The target is HPr, a small phosphocarrier protein of bacterial sugar uptake. The site considered here spans helices and adjoining loops, and the binder is an antibody Fv.

Target sequence: MATRNLVINDPVGIHARPAAMFAQAVTASGQTVTIAKEGGNAVPAGSILSIMGLGIKQGDTVVINVEGDNAEAVADNLANILVNAE

Starting design: VH: EVQLVESGGVVVQPGGSLRLSCAASGFTLINTLVSWVRQAPGKGLEWVSLIVVEAGTTYYADSVKGRFTISRDNSKNSLYLQMSSLRAEDTALYYCASTTDDEEYLAVGAMDVWGKGTTVTVSS VL: DIQMTQSPSSLSASVGDRVTITCQASQVIHSYLNWYQQKPGKAPKLLIYDASKLQTGVPSRFSGSGSGTDFTFTISSLQPEDIATYYCQQGDSEPTTFGPGTKVDIK

Folding the sequences together gives this model.
């Protein structure tokens, strides 16, 4: 299991476009991935609606958890997707 | 047959309040993202707000933030737009529009189901 | 906010003519652009999503192209029932924004 904590700097937070890119990467990884707002409940990260439902805003910290054989590399890629979407 | 039907639009005075309804038939709203979009007389389309229906998470345009609240009643397969502190510039035909739970639509913000609209007039 | 512009603001064409409408975004929106048709007195109807993908049930005379900031919507052979206002809408960034519309009439 790999965990990444990430502060979201995008002024809009995590909107439909970044959510879609993130969800697609989760599905492509074949790994079990969840995402949560820090201190909140985790949701399945392969669902655009679930990610958007978190209501992540600028300055929020998100927690990405990846389970599977390549968890560290997948977690790095997923974190980079959110950083680069800013 | 999928349908969205808005209701509740009336003439109201500036500073007044009003609740619009959006009812779905032929599909369940809980699995969708729904927007309110308005069109002032003779003008183009303006996005007002959206809700991720299952989670209850809402977003608002700056022009309405603090004055409008979107809510849901899953037992009635319905959404509401509570409007307060109404201004003349809020006069418009108000549509509800859903984005089906389809990756291709969600990724691009496409609104594939629209209601007929309900008219709000803010006039002294 | 991403500002969307459309050209022309209105046009008049004959049945059978090729009609081209352009839409420009104030910043790169990749392919995340949709096109809607609004006939007089009716709700908007989704025609094209993701710049070029045709919505189910939409006639093949409608098409879209472009990416980045510049997008084109085309009616290959204008029909009387195509009298409407056409709107582009970007879905890349919140808030989602619409172009000002292009009114298409038959002359």
């Amino acid at each position: 299991m790999a965990t990444r904590n990430l502060v979201i700097n995008d002024p809009v937070g995590i909107h439909a476009r970044p959510a879609a890119m993130f969800a697609q990467a989760v599905t492509a990884s074949g790994q079990t991935v969840t995402i949560a707002k820090e201190g909140g409940n985790a949701v399945p990260a392969g669902s655009i609606l679930s990610i958007m439902g978190l209501g992540i805003k600028q300055g929020d910290t998100v927690v990405i958890n990846v389970e599977g054989d390549n968890a560290e590399a997948v977690a790095d890629n997923l974190a980079n997707i959110l950083v680069n979407a800013e | 047959e999928v349908q969205l039907v808005e209701s509740g639009g009336v003439v109201v005075q500036p500073g007044g309040s009003l609740r619009l309804s959006c009812a779905a038939s032929g599909f369940t709203l809980i699995n969708t993202l729904v927007s309110w979009v308005r069109q002032a007389p003779g003008k183009g389309l303006e996005w007002v707000s959206l809700i991720v229906v299952e989670a209850g998470t809402t977003y608002y345009a700056d022009s309405v933030k603090g004055r409008f609240t979107i809510s849901r009643d899953n037992s009635k397969n319905s959404l509401y737009l509570q409007m307060s502190s109404l201004r003349a510039e809020d006069t418009a035909l108000y549509y509800c529009a859903s984005t089906t739970d389809d990756e291709e639509y969600l990724a691009v913000g496409a609104m594939d189901v629209w209601g007929k609209g309900t008219t709000v007039t803010v006039s002294s | 906010d991403i500002q969307m512009t459309q050209s022309p603001s209105s046009l008049s064409a004959s049945v059978g003519d090729r009609v081209t409408i352009t839409c420009q975004a104030s910043q790169v929106i990749h392919s995340y652009l949709n096109w809607y048709q609004q006939k007089p007195g009716k709700a908007p109807k989704l025609l094209i999503y993701d710049a070029s993908k045709l919505q189910t049930g939409v006639p093949s005379r409608f098409s879209g192209s472009g990416s980045g900031t510049d997008f084109t919507f085309t009616i290959s052979s204008l029909q009387p029932e195509d009298i409407a206002t056409y709107y582009c809408q970007q879905g890349d960034s919140e808030p989602t924004t619409f172009g000002p519309g292009t009114k298409v009439d038959i002359k």

Numbering runs sequentially along each chain. Binder residues carry the prefix VH or VL, and all others belong to HPr. The site's helices supply A16, R17, A20, Q24, I48, L49, M52 and G53, and its loops supply V12, I14, H15 and G55.

All structures and binding outcomes here are computed predictions, not measurements. Each round is compared with the parent sequence, the best design up to that point.

Problem 1. VL D92 forms a salt bridge with R17 and a backbone hydrogen bond to H15, while VL E94 rests against V12 and H15. What does VL D92E + VL E94Y do?

Solution. The pair is predicted to improve binding and is carried forward. VL E92 keeps the backbone bond but lacks the salt bridge, and VL Y94 reaches M52 as well as V12 and H15. An aromatic ring may suit this largely nonpolar patch, although neither change is tested alone.

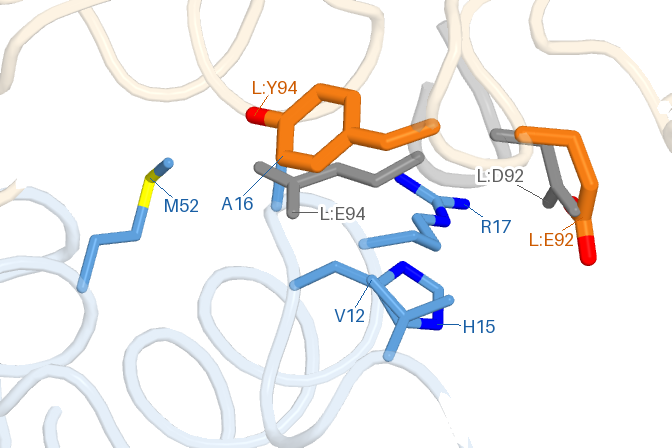
VL D92E + VL E94Y near V12, H15, A16, R17 and M52, with old side chains gray, new ones orange and target residues blue. Each close-up shows one of several predicted models, with close polar atoms joined by dashes; the text follows the consensus of the predictions, so the two can differ.

Problem 2. The ring of VL Y32 lies against R17. How does VL Y32Q fare?

Solution. It scores above the parent sequence and replaces it. Glutamine still lies against R17, though VL Y94 loses contact with H15. A slimmer, uncharged polar side chain plausibly accommodates the arginine more easily than the ring does.

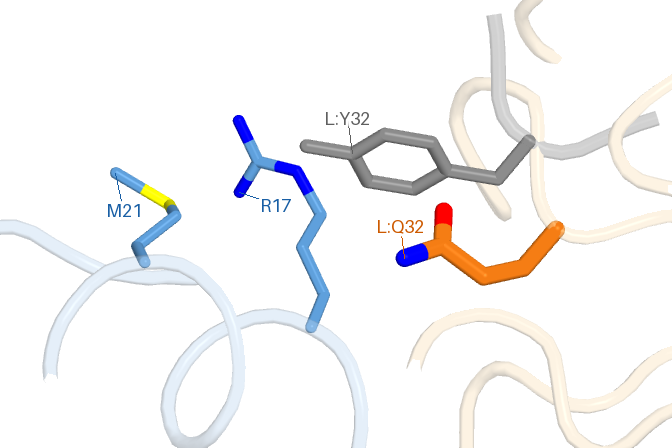
VL Y32Q beside R17 and M21.

Problem 3. VL Q32 now contacts R17, and VL Y94 contacts M52. What follows from VL Q32S + VL Y94R?

Solution. Predicted affinity rises, and both changes are kept. Serine only grazes R17, but VL E92 gains a salt bridge to it, and VL R94 hydrogen-bonds to the backbone of V12. Either new polar contact could contribute.

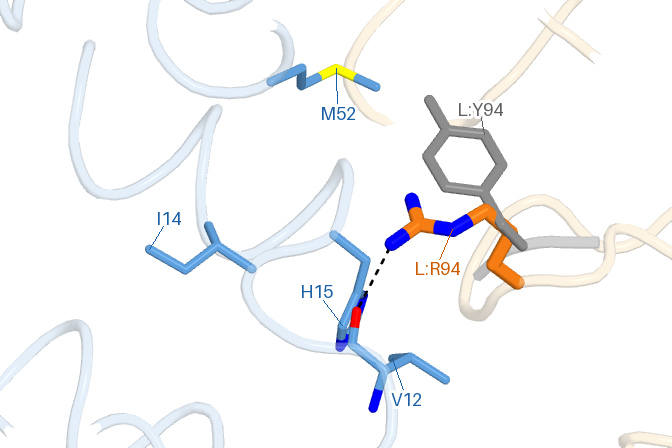
VL Y94R among V12, I14, H15 and M52.

Problem 4. VH T32 just brushes L49, and VL R94 bonds to the V12 backbone. Where does VH T32S + VL R94Y rank?

Solution. It ranks lower, so the parent sequence stays. VH S32 remains marginal, VL Y94 exchanges the hydrogen bond for contact with M52, and VL S93 meets V12. That exchange may be unfavorable in this setting, but the two changes cannot be separated.

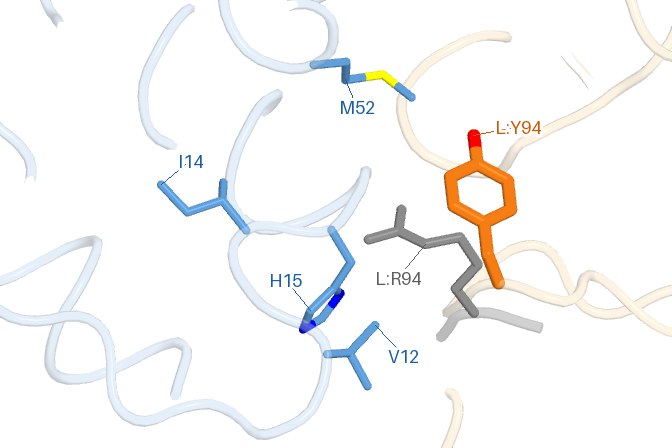
VL R94Y with V12, I14, H15 and M52.

Problem 5. VH V52 sits against L49, M52 and G53. VL E92 pairs with R17 and bonds through its backbone to H15. What is the effect of VH V52I + VL E92L?

Solution. The predicted effect is negative, and the pair is dropped. Isoleucine covers the same residues as valine, while VL L92 touches H15 without either polar interaction. VH L33 also loses L49 and M52, and VL R94 loses its bond to V12. The missing polar contacts are a plausible cause.

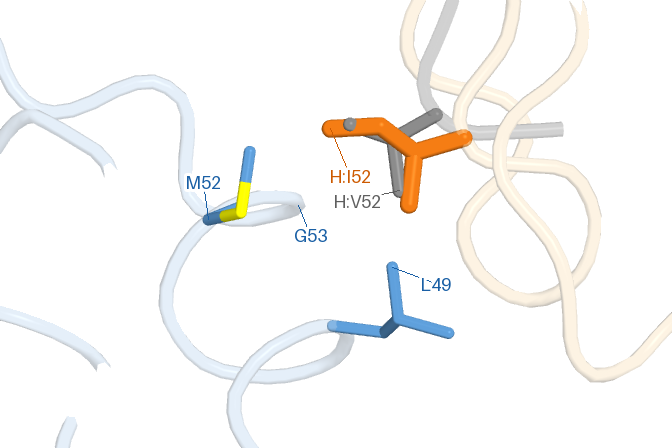
VH V52I against L49, M52 and G53.

Problem 6. VH T32 skims L49, VL E92 engages H15 and R17, and VL R94 bonds to V12. How does VH T32S + VL E92N + VL R94Y compare?

Solution. This variant scores below the parent sequence and is set aside. Asparagine preserves the backbone bond to H15 but has no charge to pair with R17. VL Y94 meets H15 and M52 and gives up the V12 bond. The added packing apparently fails to repay these losses.

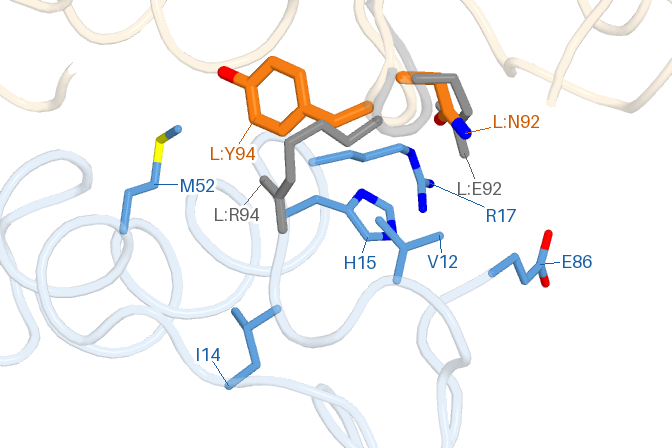
VL E92N + VL R94Y around V12, H15, R17 and M52.

Problem 7. VH N31 lightly touches L49, as VH Y59 does M52, G55 and I56, and VL S32 does R17. What happens with VH N31K + VH Y59L + VL S32D?

Solution. Predicted affinity falls sharply, and nothing is kept. The variant cannot be placed reliably on HPr, so contacts cannot explain the result or single out a change. Residues with only faint contacts are evidently not always free to vary.

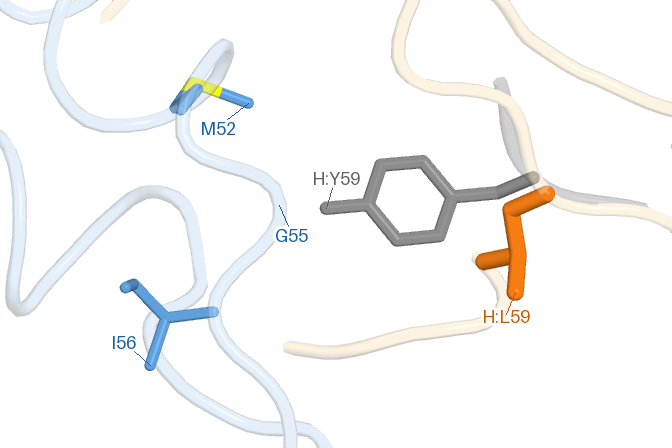
VH Y59L near M52, G55 and I56, with the variant overlaid on the parent's pose.

Problem 8. VH V52 contacts L49, M52 and G53, VH G109 has no lasting contact, and VL R94 bonds to V12. What comes of VH V52I + VH G109L + VL R94Y?

Solution. The combination ranks higher and becomes the parent sequence. VH I52 keeps the same partners, VH L109 reaches A16, and VH A107 gains a hydrogen bond between its own backbone and that of R17. Meanwhile VL Y94 only grazes M52, and the V12 bond, the VL E92 salt bridge and the packing of VH L33 are lost. A closer fit of CDR-H3 against the helix may outweigh these losses, though the leucine's share is not isolated.

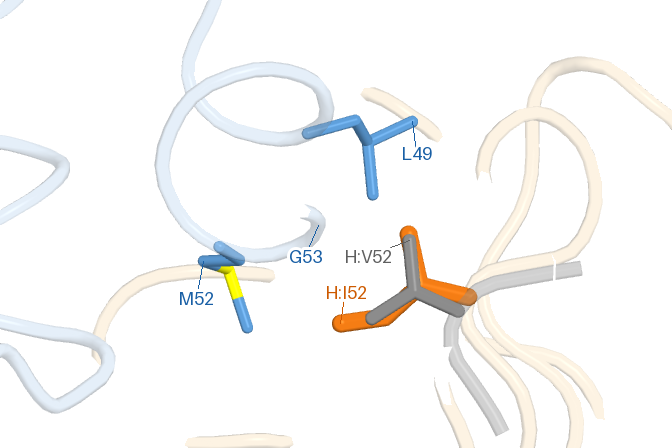
VH V52I alongside L49, M52 and G53.

Problem 9. VH L109 rests on A16. How does the larger side chain of VH L109Y fare?

Solution. It is predicted to impair binding, so leucine stays. Tyrosine touches both A16 and M52, and VH E103 picks up I48, so the contacts do not account for the decline. Perhaps a rigid ring with a hydroxyl fits this space less comfortably.

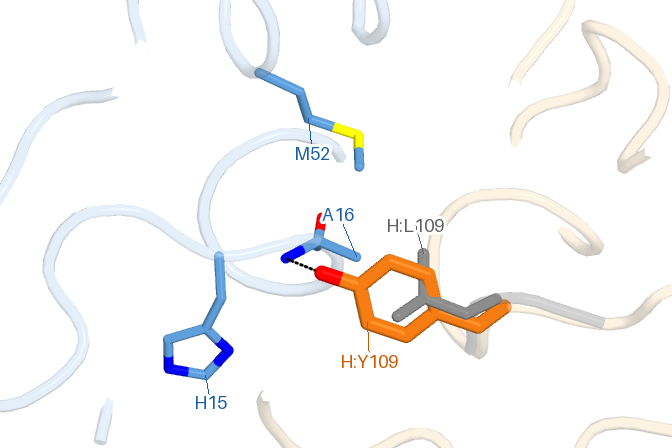
VH L109Y near H15, A16 and M52.

Problem 10. VH E54, in CDR-H2, has no persistent contact with HPr. What does VH E54D do?

Solution. Predicted affinity is essentially unchanged, and the parent sequence is retained. Aspartate likewise stays clear of the target, and shortening an unengaged side chain while keeping its charge probably disturbs little.

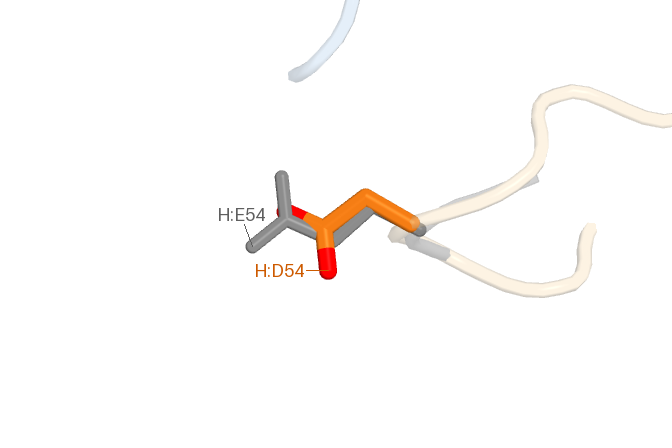
VH E54D, with no target residue near enough to draw.

Problem 11. In CDR-H3, VH D101 lies against L49, VH E103 hydrogen-bonds to Q24, and VH V108 brushes R17. Where does VH D101V + VH E103S + VH V108W land?

Solution. It scores far below the parent sequence and is discarded. Valine scarcely reaches L49, and neither serine nor tryptophan holds a contact. R17 loses its hydrogen bonds with VH A107, VL S31 and VL S32, turning instead to VL H30 and VL E92. This suggests that the loop as a whole sits less well.

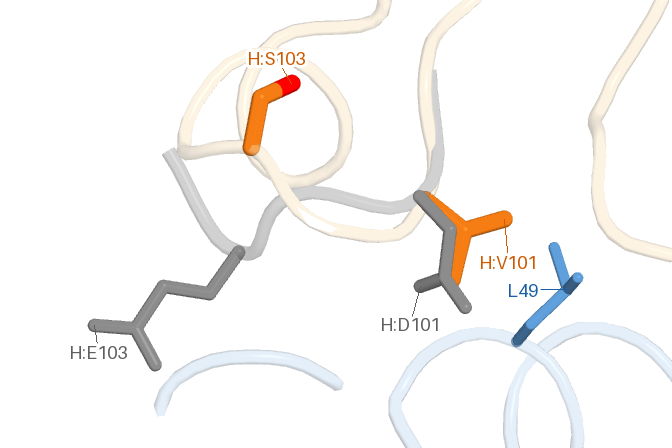
VH D101V + VH E103S near L49, with the parent binder overlaid on the variant's pose.

Problem 12. VH N31 grazes L49, and VL Y94 grazes M52. What is expected of VH N31I + VL Y94N?

Solution. The pair ranks lower and is not kept. Isoleucine remains at the fringe of L49 and asparagine only skims V12, while VH E103 gains I48. These small shifts offer no clear explanation.

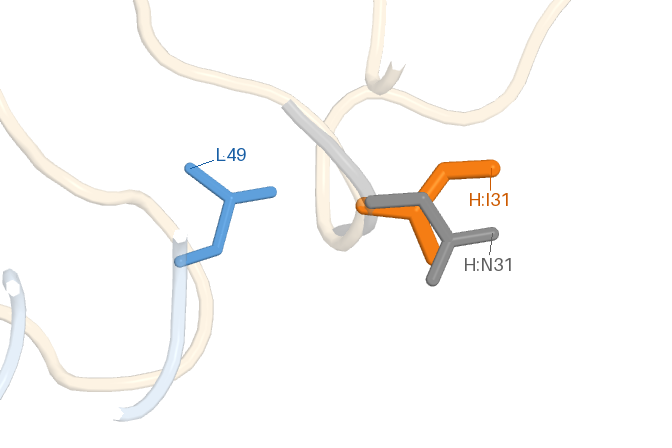
VH N31I beside L49.

Problem 13. VH T57 hydrogen-bonds to the backbone of G53, and VH L106 nestles against I48 and L49. What results from VH T57V + VH L106Q?

Solution. Predicted affinity falls, leaving the parent sequence in place. Valine touches G53 and G55 but lacks the hydroxyl for the bond, and glutamine sets a polar amide against I48 and L49. Although some packing appears elsewhere, VH I52 and VH D101 lose L49, and VH E103 loses its bond to Q24. Either chemical mismatch could be responsible.

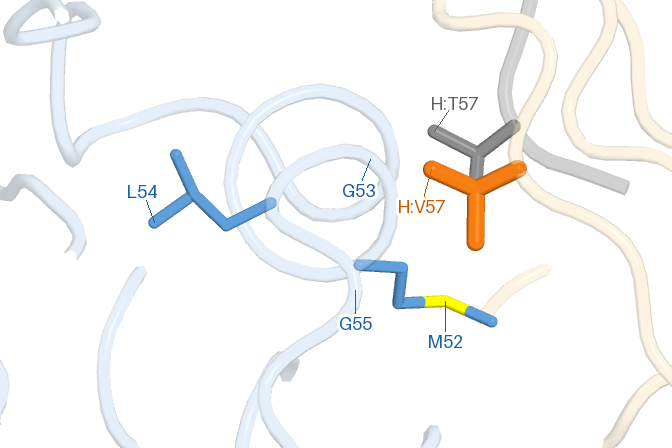
VH T57V next to M52, G53, L54 and G55.

Problem 14. VH T32 skims L49, VL S93 contacts V12, and VL P95 has no stable partner on HPr. How does VH T32S + VL S93L + VL P95R perform?

Solution. The predicted effect is positive, and all three changes are adopted. VH S32 stays marginal, VL L93 lies against V12, and VL R95 makes no lasting contact. The unchanged VL Y94, however, now settles onto H15, A16 and M52. Replacing its neighbors may reshape CDR-L3 and seat the ring better, but no single change can take the credit.

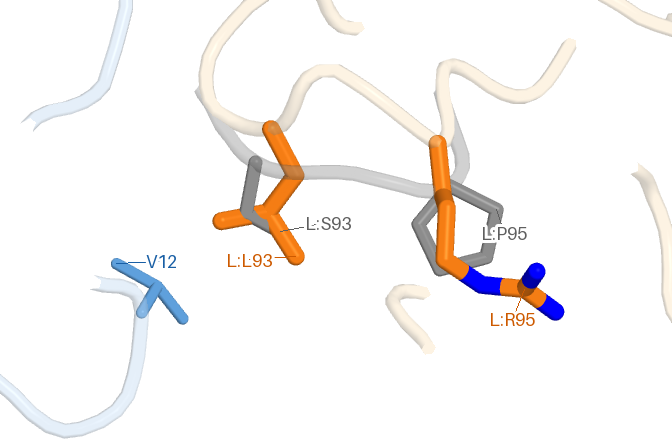
VL S93L + VL P95R shown with V12.

Problem 15. VH L106 covers I48 and L49. What does VH L106A do?

Solution. The change is predicted to impair binding and is rejected. Alanine reaches only I48, and VH L109 loses A16, although VH L33 regains L49. Leucine's longer nonpolar side chain probably helps by spanning both hydrophobic residues.

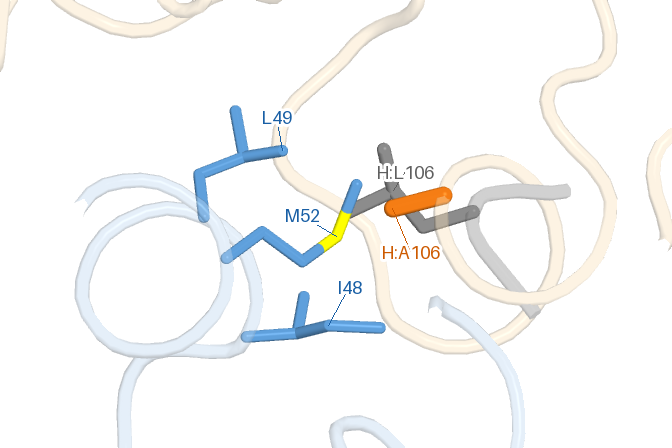
VH L106A facing I48, L49 and M52.

Problem 16. VH L33 lightly touches L49 and M52, VH A107 now only brushes A16, R17 and A20, and VL S32 hydrogen-bonds to R17. What follows from VH L33G + VH A107L + VL S32R?

Solution. The variant ranks far lower, and the parent sequence stands. VH G33 grazes L49 and VH L107 meets R17 and A20, but VL R32 brings a positive charge up against R17. That target arginine loses its bond to VL S31 and its salt bridge with VL D50, and VH L109 leaves A16. Repulsion and crowding are likely contributors.

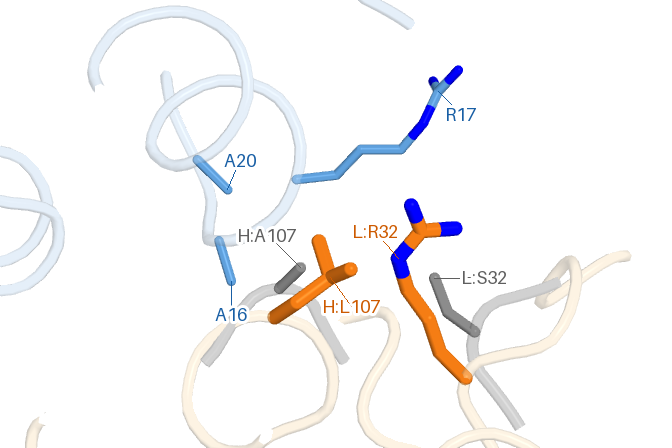
VH A107L + VL S32R around A16, R17 and A20.

Problem 17. VH L106 lies on I48 and L49, VH V108 skims R17, and VL S32 bonds to R17. How does VH L106F + VH V108L + VL S32K fare?

Solution. The predicted effect is strongly negative, and none of the changes is kept. No trustworthy model of the complex emerges, so the new contacts are unknown. Lysine could repel R17, but the other changes may matter too.

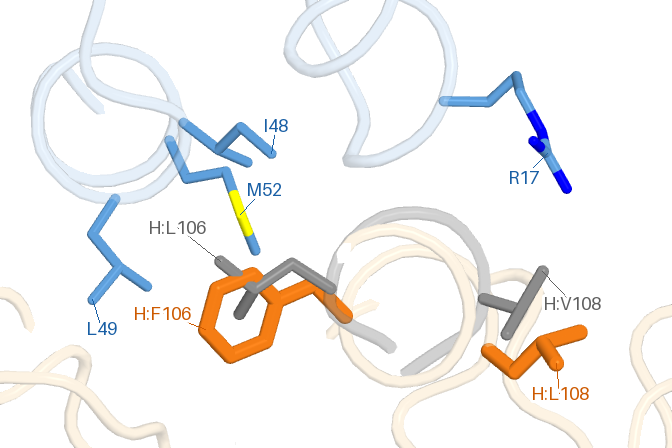
VH L106F + VH V108L with R17, I48, L49 and M52.

The best design overall comes from round 14. It scores far above the start, and its interface is predicted with confidence. Relative to the start, it carries VH T32S + VH V52I + VH G109L and VL Y32S + VL D92E + VL S93L + VL E94Y + VL P95R.

Final design: VH: EVQLVESGGVVVQPGGSLRLSCAASGFTLINSLVSWVRQAPGKGLEWVSLIIVEAGTTYYADSVKGRFTISRDNSKNSLYLQMSSLRAEDTALYYCASTTDDEEYLAVLAMDVWGKGTTVTVSS VL: DIQMTQSPSSLSASVGDRVTITCQASQVIHSSLNWYQQKPGKAPKLLIYDASKLQTGVPSRFSGSGSGTDFTFTISSLQPEDIATYYCQQGELYRTTFGPGTKVDIK

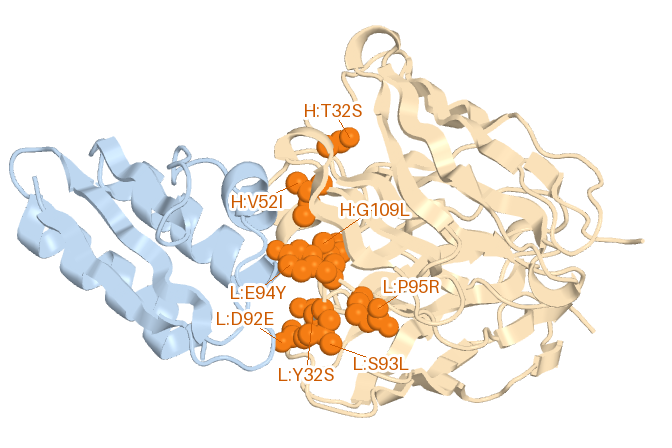
The final complex, with HPr pale blue, the binder pale orange and side chains that differ from the start as orange spheres.

What, then, does HPr want from a binder? The predictions favor nonpolar side chains over its hydrophobic surface: VH I52 on L49, M52 and G53, VH L106 across I48 and L49, and VH L109 on A16. CDR-L3 extends this cover, with VL L93 on V12 and the ring of VL Y94 on H15, A16 and M52, although the value of that tyrosine seems to depend on its surroundings.

The favored design also keeps polar anchors. The hydroxyl-bearing VH T57 bonds to G53, VH E103 to Q24, and the backbone of VL E92 to H15. R17 is held by the small, neutral VL S31 and VL S32, with VL D50 supplying the opposite charge.

Single changes show that the predictions disfavor alanine at VH 106 and tyrosine at VH 109 or VL 32. Less certainly, because the evidence comes from combined changes, they argue against either charge at VL 32, against removing the hydroxyl at VH 57, and against giving up the acidic residues at VH 101, VH 103 and VL 92.